The starting design was a 116-residue nanobody directed at a DUF985 domain-containing protein from Parvularculaceae.

Target: MRQLTAEDVIAEFRLLPHPFDGWYARIETSVAHPVRYHYLIRSGEYAAWHRTGGRLVVTHIDGAPLTLTLSDGGRATRSHILHESREHSCMVEDTEWRTWESLGHWSLMIVSAERKSHFLRWSLAPDDWHPEPG

Starting design: QVQLVESGGGLVQPRGSLRLSCAASGFTSSILAMSWYRQAPGKEREMVSTIYIRTGVTNYSDSVKGRFTISRDNAKNTVYLHMNSLKPEDTAVYYCNAAGASSPPWGQGTQVTVSS

Modelled complex:
Amino acid sequence: MRQLTAEDVIAEFRLLPHPFDGWYARIETSVAHPVRYHYLIRSGEYAAWHRTGGRLVVTHIDGAPLTLTLSDGGRATRSHILHESREHSCMVEDTEWRTWESLGHWSLMIVSAERKSHFLRWSLAPDDWHPEPG
Amino acid sequence: QVQLVESGGGLVQPRGSLRLSCAASGFTSSILAMSWYRQAPGKEREMVSTIYIRTGVTNYSDSVKGRFTISRDNAKNTVYLHMNSLKPEDTAVYYCNAAGASSPPWGQGTQVTVSS
């Protein structure tokens, strides 16, 4: 029995490298609101602390569970484990700093946004920045 | 290797309903998503609906949103397209497809004809 690799999923959905880790592509067949993207992150990759241009909904689709860590305004963090059999999705506001990583070989998500800029415009936190301890 | 068989097409009057079936066999455990596409004469094949098998998340093209529903029966390895409020522009050959380790070739499809 052959298991899917991250490279299989990247090829199947024609994902492109994201500027600060991960792989993404717009789901072209979703032409109305919300705009949706496939997003894949592999073992050893992570989304550096960042914010985006608007509200997102991140939904786990397949692969290993995803740890999504949020900080409102840089204050103490809270974490979600997105998994096919438990919490499937999490809403992320534009005021929340976030980072995420896979708990296994890879995780595949759909990122939904009202507008393209809500996902495609982003700001990285400074190099040494991290949320304040809780 | 995954094999897909479409069925359920037919002739229907406007505002009528049909249910299409796509039965999968073979290495179905590697399927990420199953989709319906359609192709009308003289047009390119277009996506209609997708369901992600593990989570049940669905996606629809704008032209069918609110009228069509994709669903799955994992015990039978079958995906359905419930088509309601059918219009003449829904006339097409409907094909199912599976995304995963390798995509199967397009089958013969199933013809849906909505009388004008």
């Amino acid at each position: 029995m052959r298991q899917l690799t991250a490279e299989d999923v990247i090829a199947e959905f024609r994902l492109l490298p994201h500027p600060f880790d991960g792989w993404y592509a717009r789901i072209e067949t979703s032409v109305a609101h919300p705009v949706r993207y496939h997003y894949l992150i592999r073992s050893g990759e992570y989304a550096a602390w960042h914010r985006t241009g608007g509200r997102l909904v991140v939904t786990h689709i397949d692969g290993a569970p995803l740890t999504l860590t949020l900080s409102d305004g840089g204050r103490a963090t809270r974490s979600h484990i997105l998994h096919e059999s438990r919490e499937h999705s999490c809403m992320v506001e534009d005021t929340e700093w976030r980072t995420w990583e896979s708990l296994g070989h890879w995780s595949l998500m759909i990122v939904s946004a009202e507008r393209k800029s809500h996902f495609l415009r982003w700001s990285l936190a400074p190099d040494d920045w991290h949320p304040e301890p809780g | 290797q995954v094999q897909l068989v479409e069925s359920g097409g037919g002739l229907v009057q406007p505002r009528g309903s049909l249910r299409l079936s796509c039965a999968a066999s073979g290495f179905t455990s590697s399927i990420l998503a199953m989709s319906w596409y359609r192709q009308a004469p003289g047009k390119e094949r277009e996506m209609v609906s997708t369901i992600y098998i593990r989570t049940g998340v669905t996606n629809y093209s704008d032209s069918v949103k609110g009228r069509f529903t994709i669903s799955r029966d994992n015990a039978k390895n079958t995906v359905y397209l419930h088509m309601n409020s059918l219009k003449p522009e829904d006339t097409a050959v409907y094909y199912c497809n599976a995304a995963g380790a390798s995509s199967p070739p397009w089958g013969q499809g199933t013809q849906v004809t909505v009388s004008s």

All structures and binding effects described here were computed, not measured. Numbering is sequential along each chain and follows no antibody scheme.

In the binder's CDR1, L32 lay against target L4, V9, F13 and D62. In CDR2, Y52 hydrogen-bonded to target H38, T55 and V57 met target I61, and R54 formed a salt bridge with target E84. In CDR3, A99 rested on target E12 and F13, and S103 hydrogen-bonded to that glutamate. Framework residues M47 and D62 reached the target loop spanning T29 to A32.

## Variant 1: Y52L/T55L

Predicted binding by Y52L/T55L fell far behind that of the starting design. Binder Y52 had contacted target H38, I61 and I110, and T55 had met target I61 and E84. The variant could not be placed reliably. Leucine cannot keep the H38 hydrogen bond, although either mutation could have been responsible.

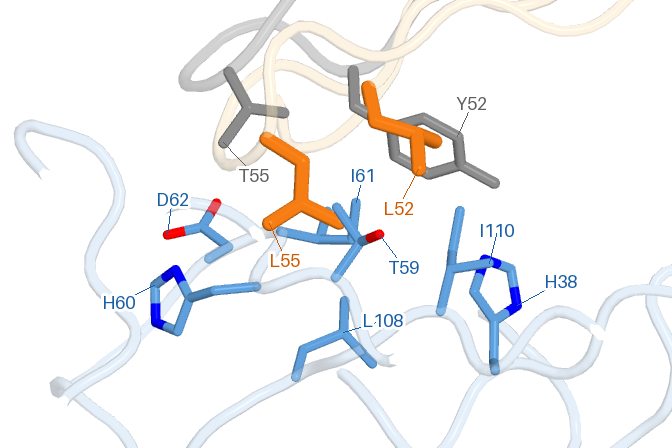
Y52L/T55L overlaid on the earlier pose, with old side chains gray, new ones orange and target residues, including H38, I61 and I110, blue. These views use one predicted model apiece and draw its polar contacts as dashes; the text follows the consensus of the predictions, so the two can differ.

## Variant 2: L32K/S103T

L32K/S103T was predicted to make a much poorer binder than the running best, with no dependable pose. Lysine brought charge to a position facing hydrophobic target L4, V9 and F13, perhaps outweighing any attraction to target D62. Threonine kept a hydroxyl at binder position 103, but its effect was not isolated.

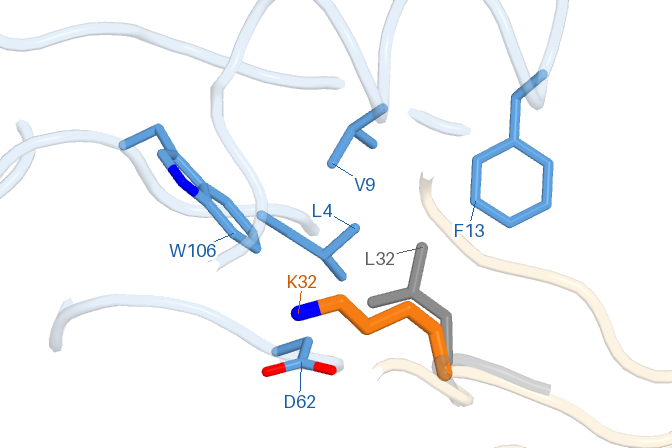
L32K overlaid on the earlier pose near target L4, V9, F13 and D62.

## Variant 3: T58K/N59Y

The T58K/N59Y mutant was expected to bind less avidly than the running best. Binder T58 had no stable contact, and N59 only grazed target I27 and R36. The variant's placement was uncertain, and these sparse contacts did not explain the loss.

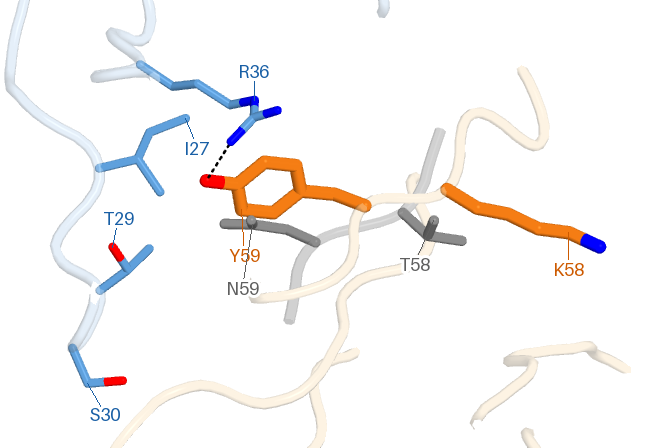
T58K/N59Y with target I27, T29, S30 and R36.

## Variant 4: S29D

Versus the running best, S29D bound far worse in the prediction. Binder S29 had merely brushed target M1, and no reliable pose emerged with the negatively charged aspartate. The contacts offered no reason for so large an effect.

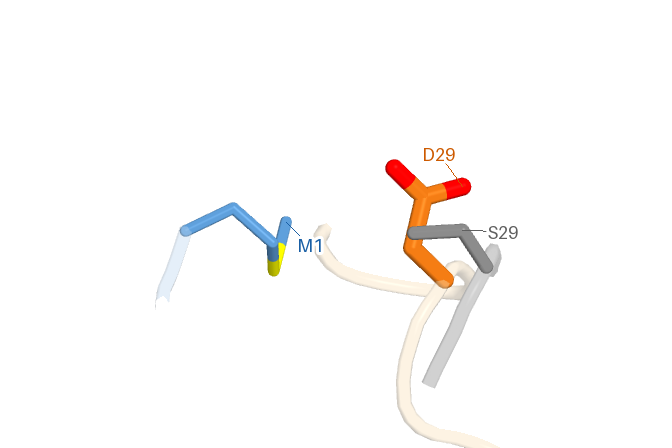
S29D with target M1.

## Variant 5: L32H/Y52K

L32H/Y52K was computed to impair binding severely, leaving the pose unresolved. Histidine added polarity where binder L32 had met target L4, V9 and F13, while lysine removed the ring lying against target H38, I61 and I110. Either could have weakened hydrophobic packing.

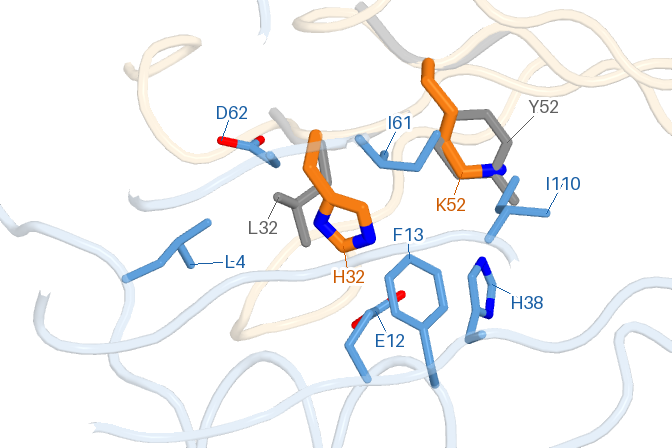
L32H/Y52K overlaid on the earlier pose near target L4, F13, H38 and I61.

## Variant 6: S29D/Y52F

Modelled binding by S29D/Y52F trailed the running best by a wide margin, without a trustworthy pose. Phenylalanine lacked the hydroxyl that could bond to target H38. However, S29D alone had already caused a large loss, so the hydroxyl's importance remained unknown.

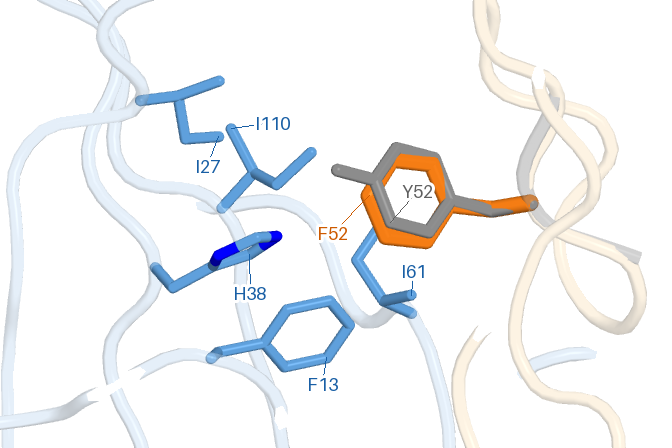
Y52F overlaid on the earlier pose near target H38, I61 and I110.

## Variant 7: S29A/Y52E

S29A/Y52E was predicted to leave a far weaker binder, with no settled placement. Alanine altered a marginal contact with target M1. Glutamate replaced an aromatic ring with a charge beside hydrophobic target I61 and I110, a plausible cost that was not tested separately.

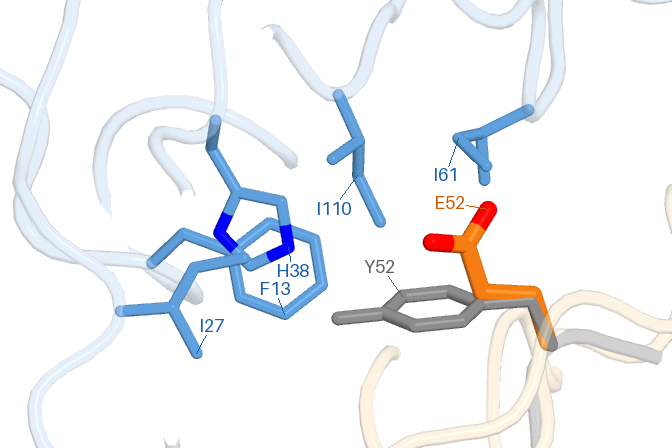
Y52E overlaid on the earlier pose near target H38, I61 and I110.

## Variant 8: T58L/S103I

The T58L/S103I mutant was expected to bind much less avidly, and its contacts could not be assigned. Binder T58 had no steady partner, whereas S103 had hydrogen-bonded to target E12. Isoleucine's lack of a hydroxyl may have contributed.

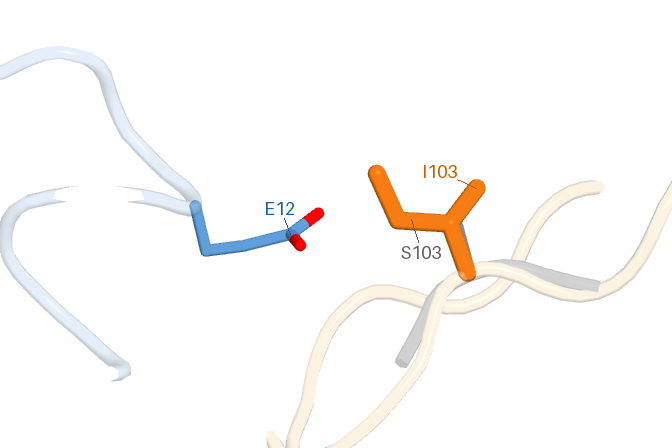
S103I overlaid on the earlier pose near target E12.

## Variant 9: V57T/S103R

Versus the running best, V57T/S103R showed far worse computed binding and no reliable pose. Threonine made a contact with target I61 more polar. Arginine could in principle pair with target E12, but may have been too long to replace serine.

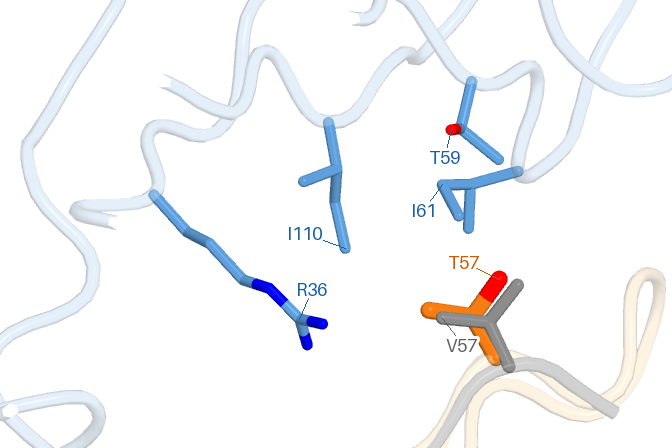
V57T overlaid on the earlier pose near target R36, T59, I61 and I110.

## Variant 10: L32F/G100Y

L32F/G100Y sharply impaired predicted binding and left the placement uncertain. Binder L32 had already nestled against target L4, V9 and F13, and G100 had skimmed target L4 and E12. Two added rings may have crowded this patch.

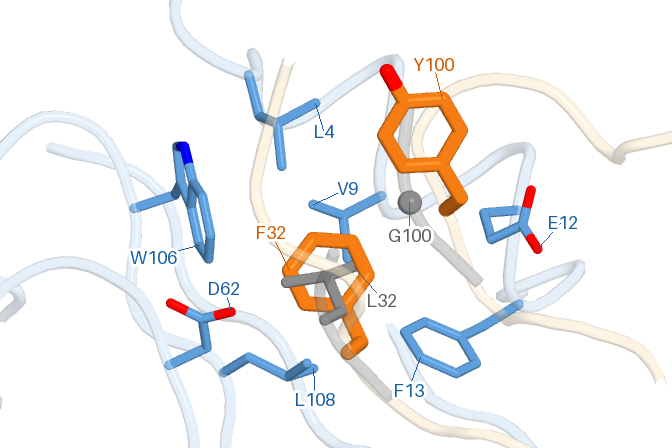
L32F/G100Y with target L4, V9, E12 and F13.

## Variant 11: L32I/A99Q

Predicted binding by L32I/A99Q surpassed that of the running best, and both mutations were carried forward. Binder I32 kept leucine's contacts with target L4, V9, F13 and D62, and Q99 kept alanine's with target E12 and F13. Different branching or glutamine's longer reach may have improved the fit. In this design, the backbone of binder S29 also hydrogen-bonded to target R2.

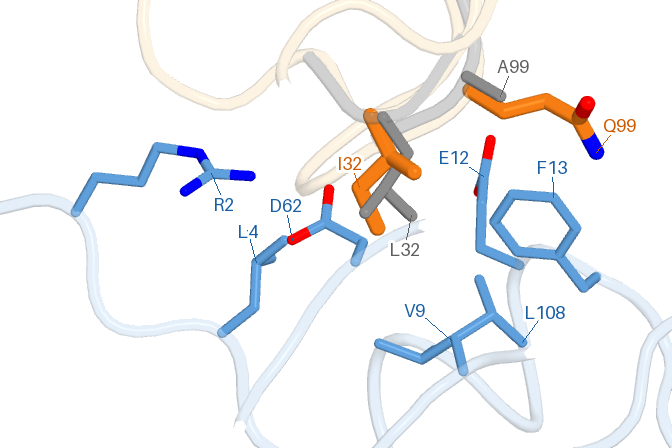
L32I/A99Q with target L4, V9, E12, F13 and D62.

## Variant 12: N59R

N59R was predicted to leave binding essentially unchanged and was not retained. Asparagine had grazed target I27 and R36, whereas arginine rested against I27. Binder A101 also gained contact with target L4, but the extra packing brought no evident benefit.

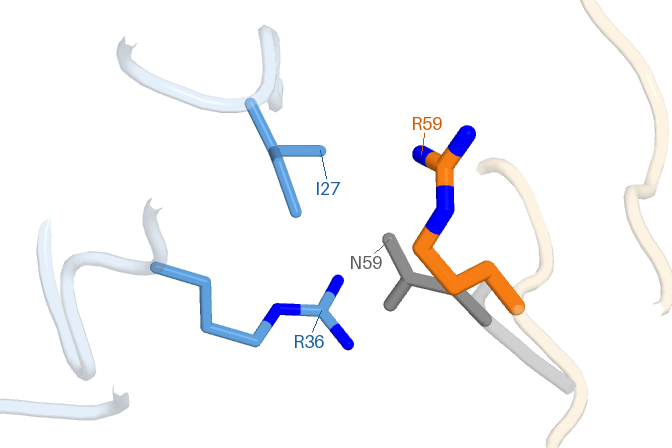
N59R with target I27 and R36.

## Variant 13: I32Y

The I32Y mutant was expected to bind far less avidly than the running best, and it lacked a dependable pose. Tyrosine was probably too bulky or polar for isoleucine's place against target L4, V9, F13 and D62, consistent with the earlier variants carrying lysine, histidine or phenylalanine there.

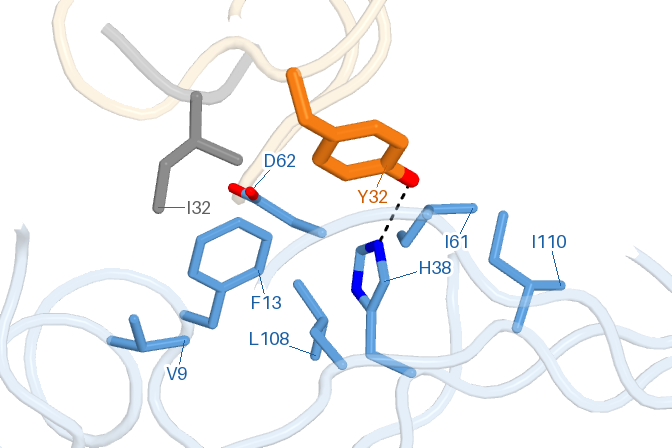
I32Y with target V9, F13, H38 and D62.

## Variant 14: R54F/S103Y

Versus the running best, R54F/S103Y bound much worse in the model and could not be positioned reliably. Binder R54, though near the positive target R2, had formed salt bridges with target D62 and E84, which phenylalanine cannot make. Tyrosine may also have disrupted the hydrogen bond to target E12.

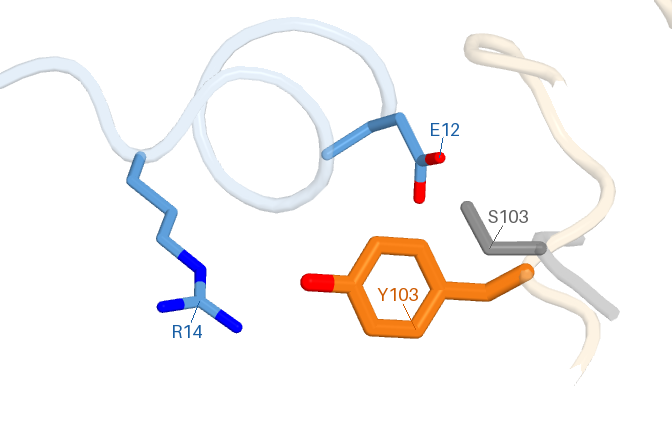
S103Y overlaid on the earlier pose near target E12 and R14.

## Variant 15: S29V/Y52K

S29V/Y52K was computed to weaken binding greatly, with no clear pose. Valine could in principle preserve the backbone bond to target R2, while lysine removed aromatic packing against target H38, I61 and I110. The two effects were not separated.

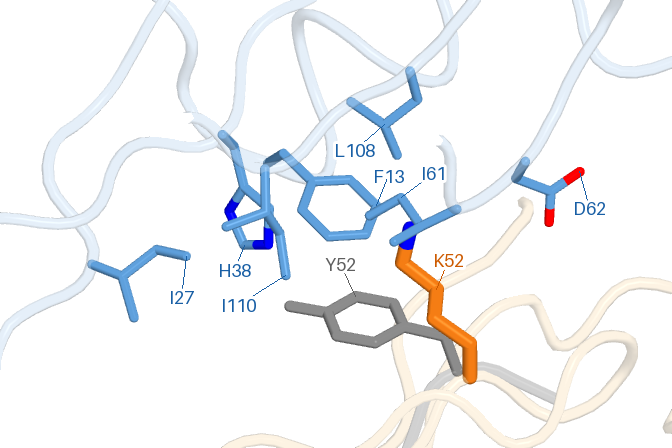
Y52K overlaid on the earlier pose near target H38, I61 and I110.

## Variant 16: S29D

Predicted binding by S29D, now added to L32I/A99Q, surpassed that of the running best, and the mutation was kept. Aspartate preserved serine's backbone hydrogen bond to target R2 and may have added charge attraction. That bond had been absent from the starting design, which might partly explain the opposite result in variant 4.

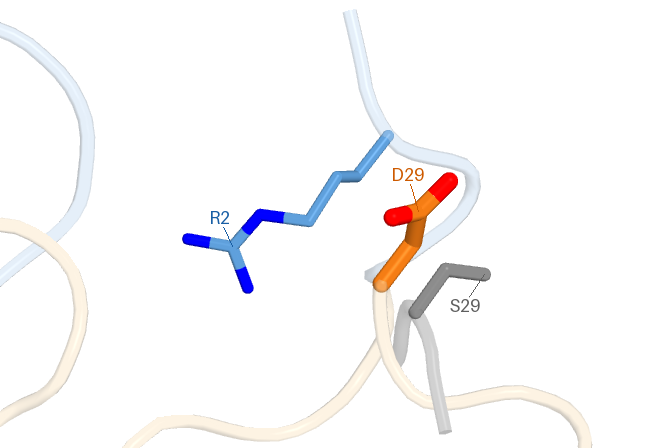
S29D with target R2.

## Variant 17: T55S/N59Q

T55S/N59Q was predicted to make a better binder and became the running best. The smaller binder S55 still met target I61 but no longer E84, against which binder R54 also stopped packing. Binder Q59 reached target I27, where asparagine had only brushed target R36. Arginine had reached I27 without benefit, so that contact alone seemed an insufficient explanation.

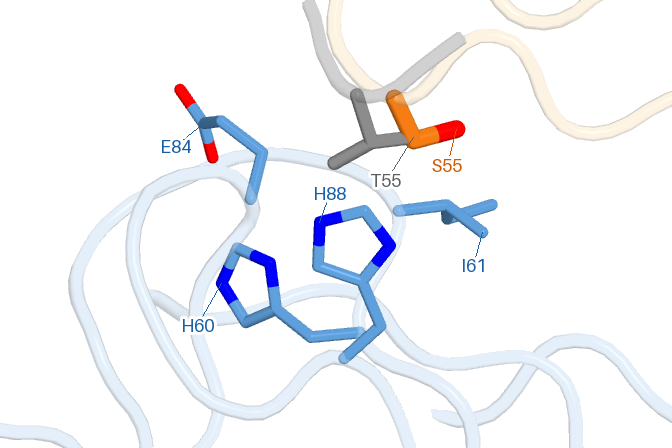
T55S with target H60, I61, E84 and H88.

## Variant 18: D29S/S103G

The D29S/S103G mutant was expected to bind less avidly and was not retained. Glycine lost the hydrogen bond to target E12. Binder residues 29, 31 and 54 lost their contacts with target R2, leaving S29 grazing target M1. Gains elsewhere, including binder S30 against target L4 and a salt bridge from binder R54 to target D62, apparently did not compensate.

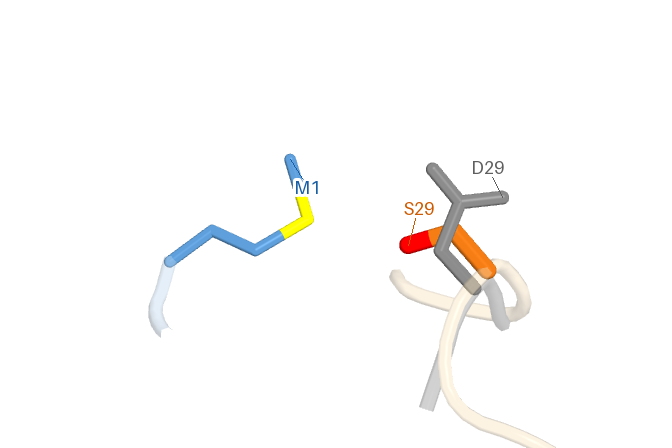
D29S with target M1.

## Overall best design

The best design was variant 17, carrying S29D/L32I/T55S/N59Q/A99Q. Its interface was confidently modelled, and its predicted binding far exceeded that of the starting design.

Final design: QVQLVESGGGLVQPRGSLRLSCAASGFTDSIIAMSWYRQAPGKEREMVSTIYIRSGVTQYSDSVKGRFTISRDNAKNTVYLHMNSLKPEDTAVYYCNAQGASSPPWGQGTQVTVSS

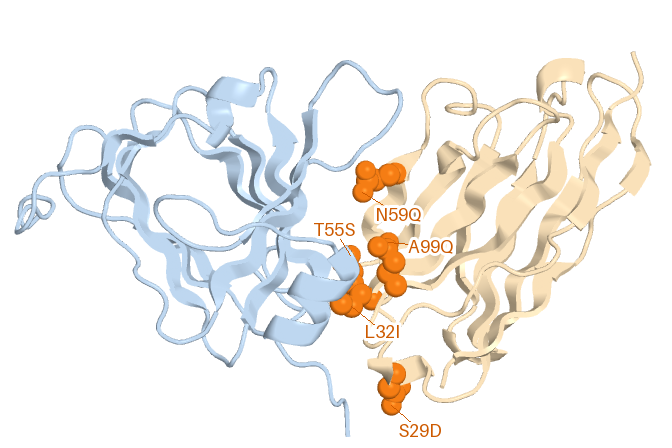
The final complex, with the target pale blue, the binder pale orange and side chains differing from the start as orange spheres.

## What the target favored

The predictions favored a branched aliphatic side chain at binder position 32, against target L4, V9 and F13, and tyrosine at 52, against target H38, I61 and I110. They also favored serine at 103, hydrogen-bonded to target E12. Every variant replacing binder Y52 or S103 fared worse, although each carried a second mutation.

Around this core, binder Q99 was favored together with I32, and S55 together with Q59, while V57 covered target I61 and R54 lay against target R2 and D62. Aspartate at binder position 29 helped only in a design whose backbone already engaged target R2. The predictions argued against charged or aromatic residues at binder position 32, against giving up the tyrosine at 52, and against enlarging or removing the side chain at 103.